# A nanobody against a Crp/Fnr family regulator

Let's begin with a phenylalanine. It sits in a helix near the start of our target, a putative bacterial transcriptional regulator of the Crp/Fnr family, with a proline and an isoleucine close by and charged residues farther out. Our binder is a nanobody. Every structure and outcome here is computed, and none has been tested in the laboratory.

The target sequence: MTGVLDLKTTFPFISILGIDLRKEFEEACTLQSIKQGTQLTDSGASCRFMTFVLAGRIKIFKLSHEGREITLFRVTSGECCIMSAACILSGKPFPAIAVAEEPITAITLPGGFFADFFSRSLVLQQYVMGMFADRFEAMSMLLEEVAFNRMDNRLAKFLLQKHHQGKLTTTHEAIALEMGTAREVVSRLLNDFQKKGYVQLSRGELFIKSFEALSQLSEN

The starting nanobody: QVQLVESGGGSVQAGGSLRLSCAASGSSRPFDVMGWYRQAPGKQRELVAAIDSDGDPDYADFVKGRFTISRDNAKNTVYLQMNSLKPEDTAVYYCKAILIPRGGGGRGEDYWGQGTQVTVSS

A model of the two together, with the target as the first chain:
Amino acid sequence: MTGVLDLKTTFPFISILGIDLRKEFEEACTLQSIKQGTQLTDSGASCRFMTFVLAGRIKIFKLSHEGREITLFRVTSGECCIMSAACILSGKPFPAIAVAEEPITAITLPGGFFADFFSRSLVLQQYVMGMFADRFEAMSMLLEEVAFNRMDNRLAKFLLQKHHQGKLTTTHEAIALEMGTAREVVSRLLNDFQKKGYVQLSRGELFIKSFEALSQLSEN
Amino acid sequence: QVQLVESGGGSVQAGGSLRLSCAASGSSRPFDVMGWYRQAPGKQRELVAAIDSDGDPDYADFVKGRFTISRDNAKNTVYLQMNSLKPEDTAVYYCKAILIPRGGGGRGEDYWGQGTQVTVSS
Repeated sequence: MTGVLDLKTTFPFISILGIDLRKEFEEACTLQSIKQGTQLTDSGASCRFMTFVLAGRIKIFKLSHEGREITLFRVTSGECCIMSAACILSGKPFPAIAVAEEPITAITLPGGFFADFFSRSLVLQQYVMGMFADRFEAMSMLLEEVAFNRMDNRLAKFLLQKHHQGKLTTTHEAIALEMGTAREVVSRLLNDFQKKGYVQLSRGELFIKSFEALSQLSEN
Repeated sequence: QVQLVESGGGSVQAGGSLRLSCAASGSSRPFDVMGWYRQAPGKQRELVAAIDSDGDPDYADFVKGRFTISRDNAKNTVYLQMNSLKPEDTAVYYCKAILIPRGGGGRGEDYWGQGTQVTVSS
């Protein structure tokens, strides 16, 4: 273990490993300083070392076909790189790019050591699984947001195509069937449209209140 | 309702000593990590020393050999004995305590004191 370490305060789980495992863990750690802009993944790096961030911020992102960045999440102080964990533990690398957005102070463990230690420590298992759970929750919420926005475009198009003089006589279930989605999704979207002033909902009827708003939404 | 109350700060001549105390309340068990941070005017808050419930300490390089951290788990209190004080040690010293919830993912809950002033004169 290197000298100046904020280890216990940054990674409190280390304090509950138990004395023998804590000593073993600390002896395997290597302190690293990483310059801003450094790409932390090369063709094998994430599978060879497990990284825990003491200070700084790592951006995990993918490139679109057009070369634009799509940020998935960030790794900051007190967190570990779940891409490295996934690669080391499962053998399947996560297809994303990791870059230091700031100067990074981190500790690293050899991948083989991490995998072996992980199998022996419930504390480390719970810590790592907590990181995965946090990321899974964040990605799940993002996916719902993306799906909801795409469905609102489709609903706007449907309303513009099917109305008669600004009116539709239909049910939320009938719309959902036509769109290939759940009634609850359509109901939620229509209520949101009403709240925004795009439509007005009545028993078995829907009135378009803003054609401009629906047209703009349908073009996204 | 965790509360941390620091005491023992004050003014001292260079070469002198001070002993800081931080009494913690509102937890049914000892905190997993306790420690001291300091912040001088215009500078970033920095770790001085930390100690876990087993009494295992860690020190920043700048205080090595001059300061000693200790704790009394029965009183839920952490101490910082500061010897051979230098004007550069002038700062507000903050107590920090970390509690890891039972069954949690090893993620700690951080608690901070209000700070106590330490002033070291030439």

Numbering runs sequentially along each chain, with no antibody scheme. Each mutant is built from, and compared with, the best nanobody so far, which we call the parent sequence.

## Gly106Leu

We start in CDR3, where Gly106 only grazes the target's Pro12 and Phe13. As long as Gly106Leu is included, the nanobody is predicted to outbind the parent sequence, so we keep it.

Leucine packs against the target's Phe13, Ile16, Val123 and Gln126, and the nanobody's Arg102 gains contacts with Ile16 and Gln126. The likely gain is a largely greasy patch being covered.

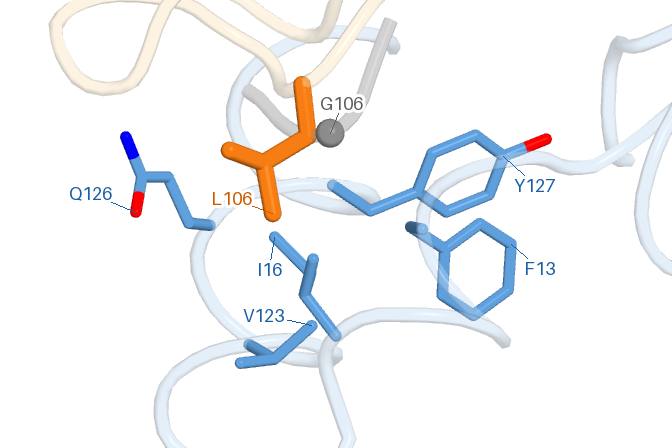
Gly106Leu beside target Phe13, Ile16, Val123, Gln126 and Tyr127, with the old residue gray, the new one orange and the target blue. These views use one predicted model apiece and draw its polar contacts as dashes; only those that persist from model to model count as bonds in the text.

## Ala50Val + Gly105Ala

Ala50, in CDR2, brushes the target's Lys8 and Thr9, and Gly105 brushes its Gln126, Tyr127 and Gly130. The predicted outcome is a more stable complex, and both mutations carry forward.

Val50 still makes little contact, but Ala105 rests on target Gly130, and Leu106 trades target Ile16 for Tyr127. A methyl group plausibly suits the space over a glycine, though we cannot divide the credit.

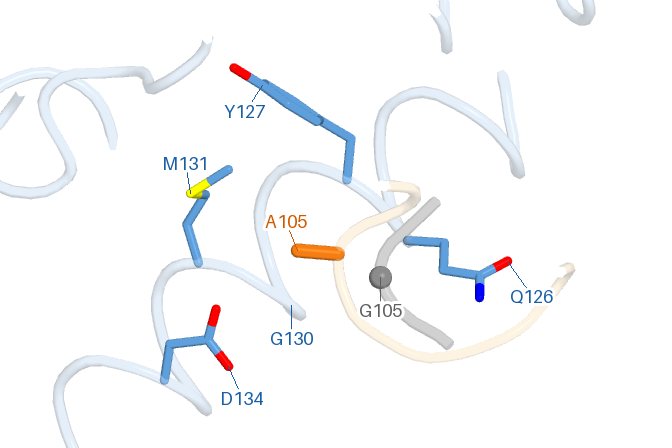
Gly105Ala near target Gln126, Tyr127, Gly130 and Met131.

## Leu106Tyr

Leu106 now lies against the target's Phe13, Val123, Gln126 and Tyr127. In the prediction, the Leu106Tyr mutant looks like a far worse binder than the parent sequence.

Tyrosine keeps those partners, adds Ile16 and hydrogen-bonds to Gln126. However, the nanobody's Gly104 loses its backbone hydrogen bond to that same glutamine. Perhaps the ring fits only by displacing the loop.

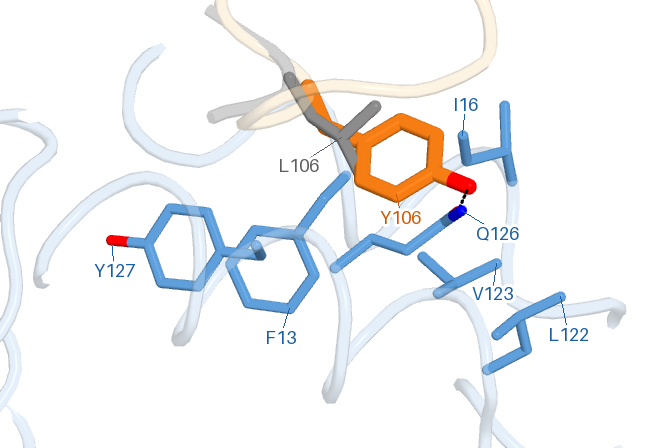
Leu106Tyr among target Phe13, Ile16, Val123, Gln126 and Tyr127.

## Ala105Thr + Leu106Gln

Ala105 sits on target Gly130, with Leu106 next door on the Phe13 patch. When Ala105Thr + Leu106Gln is introduced, predicted binding declines.

Thr105 holds its contact, while Gln106 hydrogen-bonds to target Gln126 but leaves Phe13. The nanobody's Asp56 also loses a salt bridge to target Lys23. A polar amide may be a poor cover for this patch, although the threonine could share the blame.

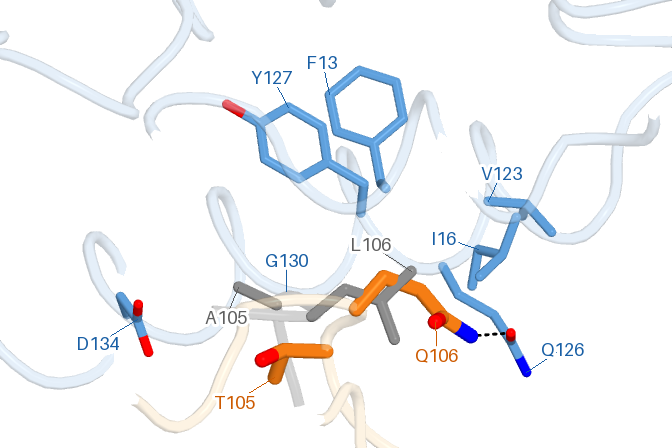
Ala105Thr + Leu106Gln near target Phe13, Gln126, Tyr127 and Gly130.

## Ile100Leu + Arg107Phe

In CDR3, Ile100 packs on the target's Pro12 and Ile16. Arg107 forms salt bridges with its Glu79 and Asp134 and leans on Met131, close to the like-charged Arg135. With Ile100Leu + Arg107Phe included, the nanobody is expected to fall far short of the parent sequence.

The modelled pose changes, putting Leu100 on target Thr171 and Phe107 on target Lys162 and Leu168. Phenylalanine cannot form salt bridges, so an anchor may have gone, but neither mutation is tested alone.

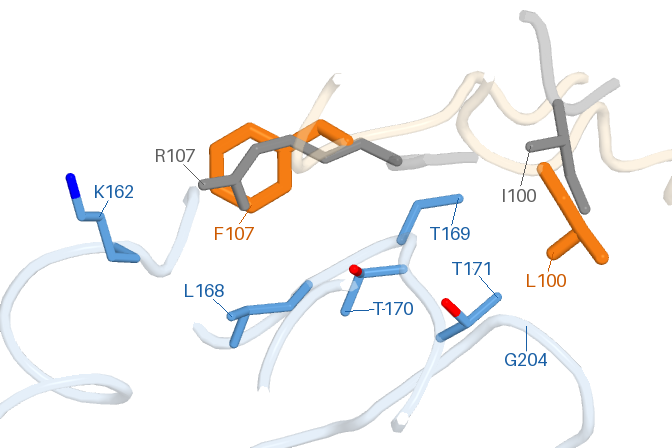
Ile100Leu + Arg107Phe near target Lys162, Leu168 and Thr171, with the old binder laid onto the new pose.

## Ile100Ala + Gly108Tyr

Ile100 covers the target's Pro12 and Ile16, while Gly108 just skims Pro12. The computed outcome is a severely destabilized complex.

Ala100 reaches only Ile16. Tyr108 packs on Pro12 and Phe13 and hydrogen-bonds to the Phe13 backbone. Those gains may not repay the lost isoleucine, or the tyrosine may itself strain the loop.

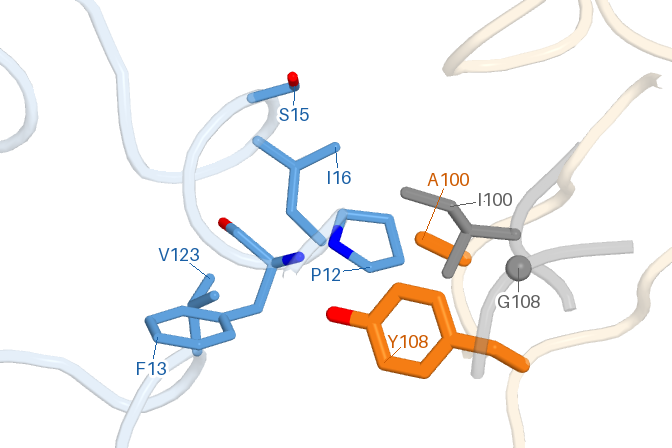
Ile100Ala + Gly108Tyr near target Pro12, Phe13 and Ile16.

## Leu106Ile

Now we swap Leu106, on the target's Phe13, Val123, Gln126 and Tyr127, for its isomer. The Leu106Ile mutant looks like a much weaker binder, by prediction, than the parent sequence.

Isoleucine picks up Ile16 and drops Val123. Along the loop, Gly104 loses its hydrogen bond, Ala105 leaves target Gly130, and Arg107 releases target Glu79. Branching next to the backbone probably shifts the loop, so greasiness alone seems insufficient.

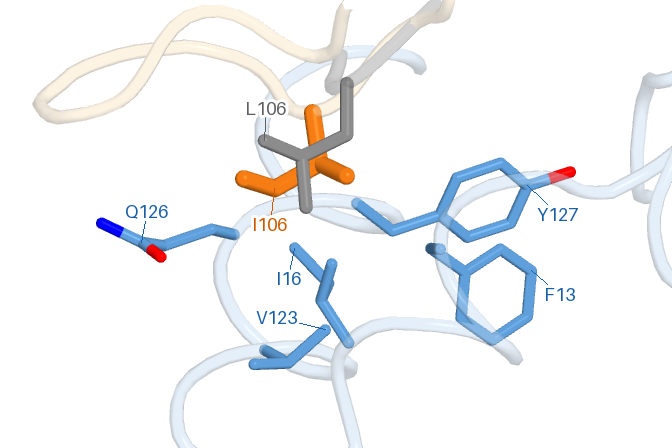
Leu106Ile among target Phe13, Ile16, Val123, Gln126 and Tyr127.

## Tyr59Arg

Over in CDR2, Tyr59 has only a glancing contact with the target's Leu5. When Tyr59Arg is introduced, predicted binding holds steady, and the parent sequence stays as it is.

Arginine is just as distant from Leu5, so this position probably contributes little.

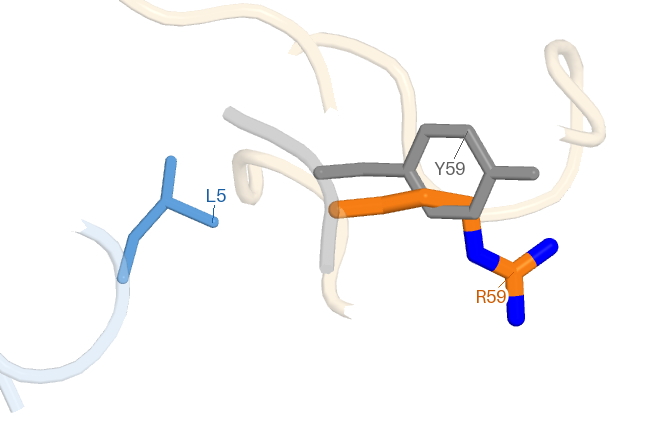
Tyr59Arg near target Leu5.

## Asp58Ser + Leu106Glu

Asp58, in CDR2, pairs with the target's Lys8 near the like-charged Glu26, and Leu106 covers the Phe13 patch. As long as Asp58Ser + Leu106Glu is included, the nanobody is predicted to underperform the parent sequence badly.

No reliable pose emerges, so we have no new contacts to read. Removing a salt bridge and putting a charge on a greasy surface could each be costly.

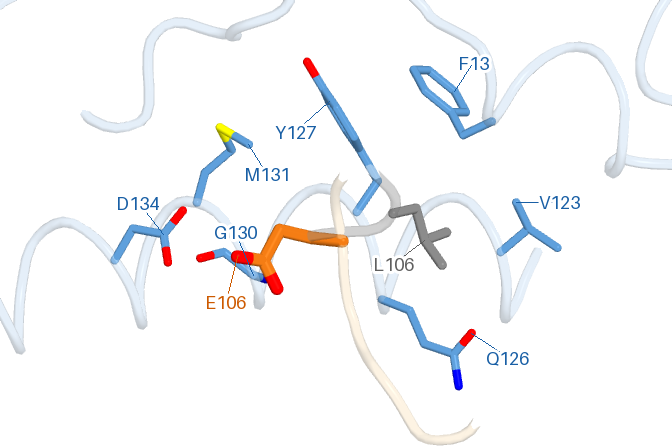
Leu106Glu with target Phe13, Val123, Gln126 and Tyr127.

## Leu106Pro

Here proline replaces the leucine that touches target Phe13, Val123, Gln126 and Tyr127. The predicted outcome is a less stable complex.

Proline misses Val123. Arg107 gains a hydrogen bond to the backbone of target Gly130, but Gly104 loses its hydrogen bond and Ala105 its packing. The short, rigid ring likely reshapes the loop.

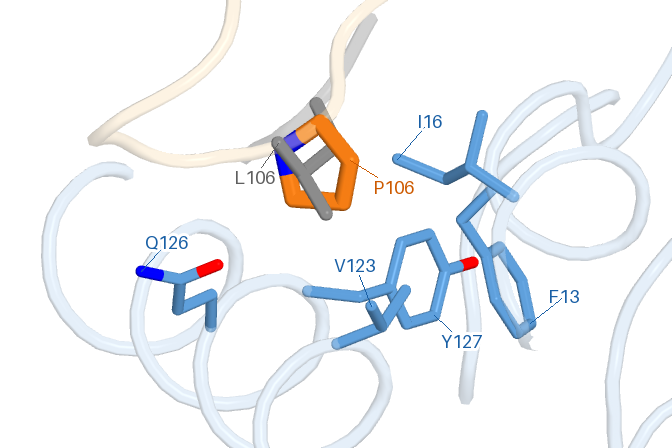
Leu106Pro among target Phe13, Val123, Gln126 and Tyr127.

## Ala105Gly + Leu106Gly

This mutant returns Ala105, on target Gly130, and Leu106, on the Phe13 patch, to glycine. In the model, it looks like a worse binder than the parent sequence.

Both glycines hardly reach the target, and the Gly104 hydrogen bond and the Arg107 bridge to target Glu79 disappear. Val50 is still present, which supports the value of the two loop side chains as a pair.

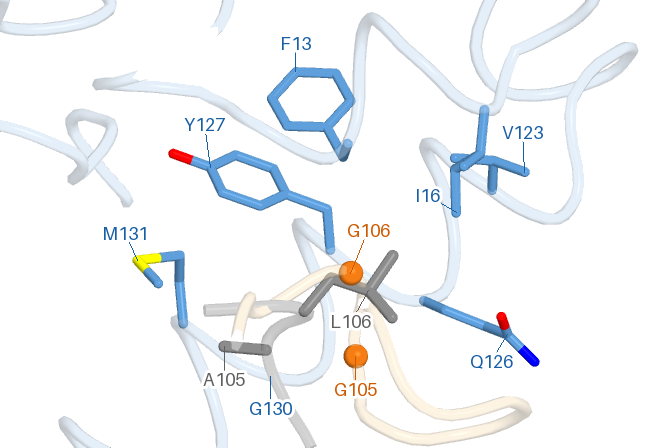
Ala105Gly + Leu106Gly near target Phe13, Gln126, Tyr127 and Gly130.

## Ala105Ile

Ala105 sets its methyl group against the target's Gly130. When Ala105Ile is introduced, predicted binding declines sharply.

Isoleucine still packs there, but Arg107 loses its bridge to target Glu79. The contacts explain little of so large a drop; I suspect the space favors something small.

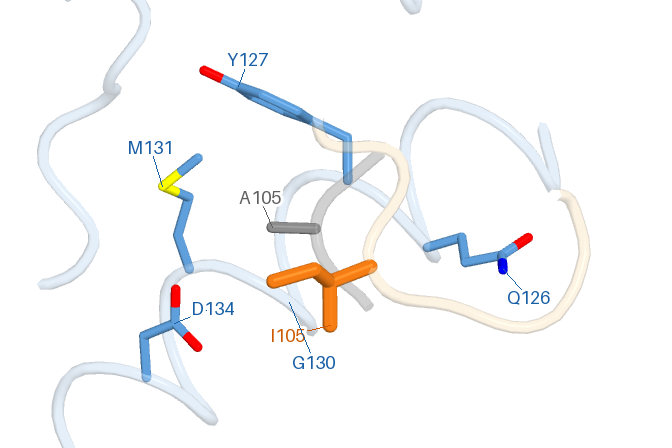
Ala105Ile near target Gln126, Gly130, Met131 and Asp134.

## Asp56Glu + Ile100Leu

Asp56, in CDR2, forms salt bridges with the target's Lys8, Arg22 and Lys23, and a backbone hydrogen bond with Lys8. Ile100 rests on its Pro12 and Ile16. With both mutations included, the nanobody is expected to underperform the parent sequence.

Leu100 keeps its partners, whereas Glu56 retains only the backbone bond. The longer acid seems to miss the basic cluster, though we cannot rule out a cost from the leucine.

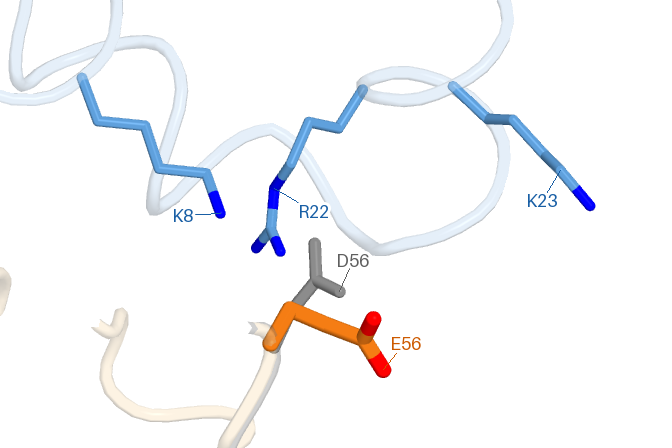
Asp56Glu near target Lys8, Arg22 and Lys23.

## Asp32Asn + Asp52Thr

Asp32, in CDR1, lies against the target's Ile16, and Asp52, in CDR2, bridges to its Lys8 and Arg22. The predicted outcome is a more stable complex, and this mutant becomes the parent sequence.

Asn32 only brushes target Ser15 and Ile16. Thr52 gives up the salt bridges and packs on target Lys8 and Ser15, while Leu106 regains Ile16. Other nanobody aspartates still serve the basic cluster, so shedding charge may ease crowding among acids or the cost of burial. Either mutation could be responsible.

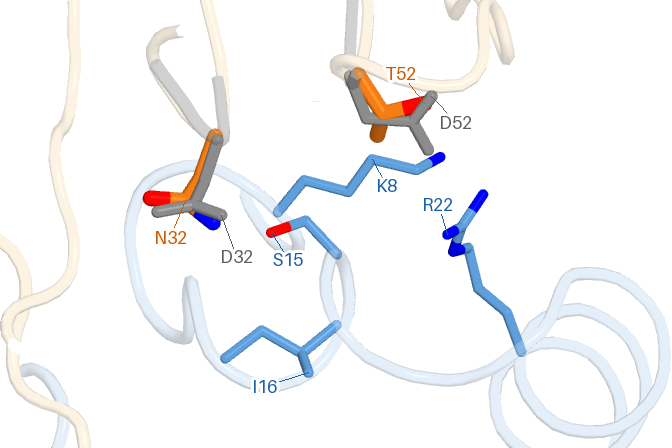
Asp32Asn + Asp52Thr near target Lys8, Ser15, Ile16 and Arg22.

## Arg107Lys

Arg107 links the target's Glu79 and Asp134 and packs on Met131. By prediction, the Arg107Lys mutant looks neither better nor worse than the parent sequence, so arginine stays.

Lysine keeps Asp134 and Met131, loses Glu79 and no longer sits near target Arg135. The lost attraction and the relieved repulsion may cancel.

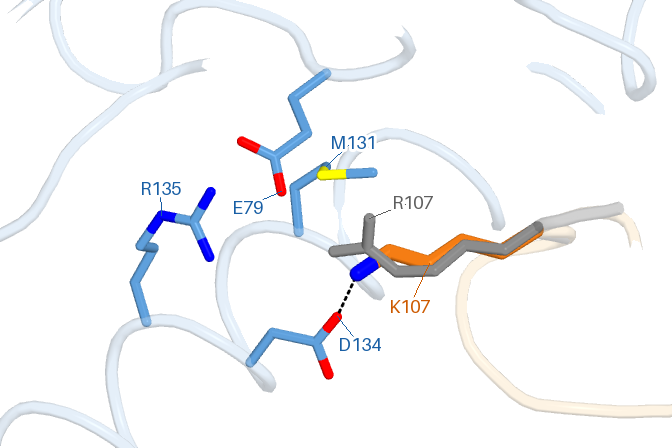
Arg107Lys among target Glu79, Met131, Asp134 and Arg135.

## What this target wants

The best design carries Asp32Asn + Ala50Val + Asp52Thr + Gly105Ala + Gly106Leu. Its modelled interface is confident, and it is predicted to bind far better than the starting nanobody.

The final sequence: QVQLVESGGGSVQAGGSLRLSCAASGSSRPFNVMGWYRQAPGKQRELVAVITSDGDPDYADFVKGRFTISRDNAKNTVYLQMNSLKPEDTAVYYCKAILIPRGGALRGEDYWGQGTQVTVSS

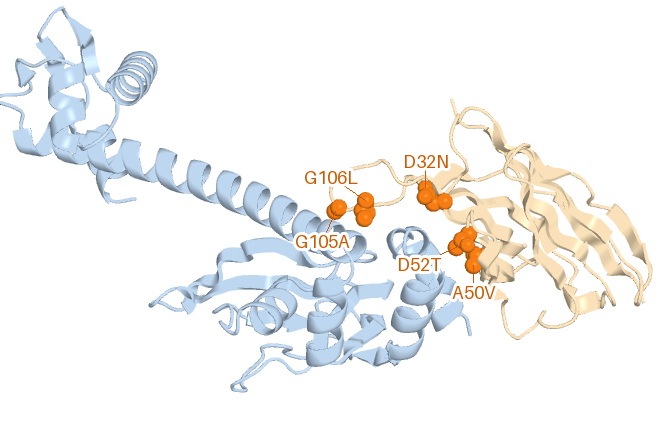
The final complex, with the target pale blue, the nanobody pale orange and side chains that differ from the start as orange spheres.

So we return to the target's Phe13. The predictions favor covering it and its neighbors with leucine at nanobody position 106, flanked by a small alanine at 105 and a long, positive side chain at 107 that reaches target Asp134. They favor keeping the Gly104 backbone bonded to target Gln126, and Ile98 and Ile100 over target Pro12. Toward the target's Lys8, Arg22 and Lys23, the favored design offers short acids at 54, 56 and 58, with neutral residues at 32 and 52.

The predictions argue against a ring or an isoleucine at 106 and bulk at 105. Less firmly, since these came in pairs, they discourage polar or charged residues at 106, shrinking 100, lengthening 56 and removing the charge at 107. Above all, they favor side chains that add packing while leaving the rest of CDR3 in place.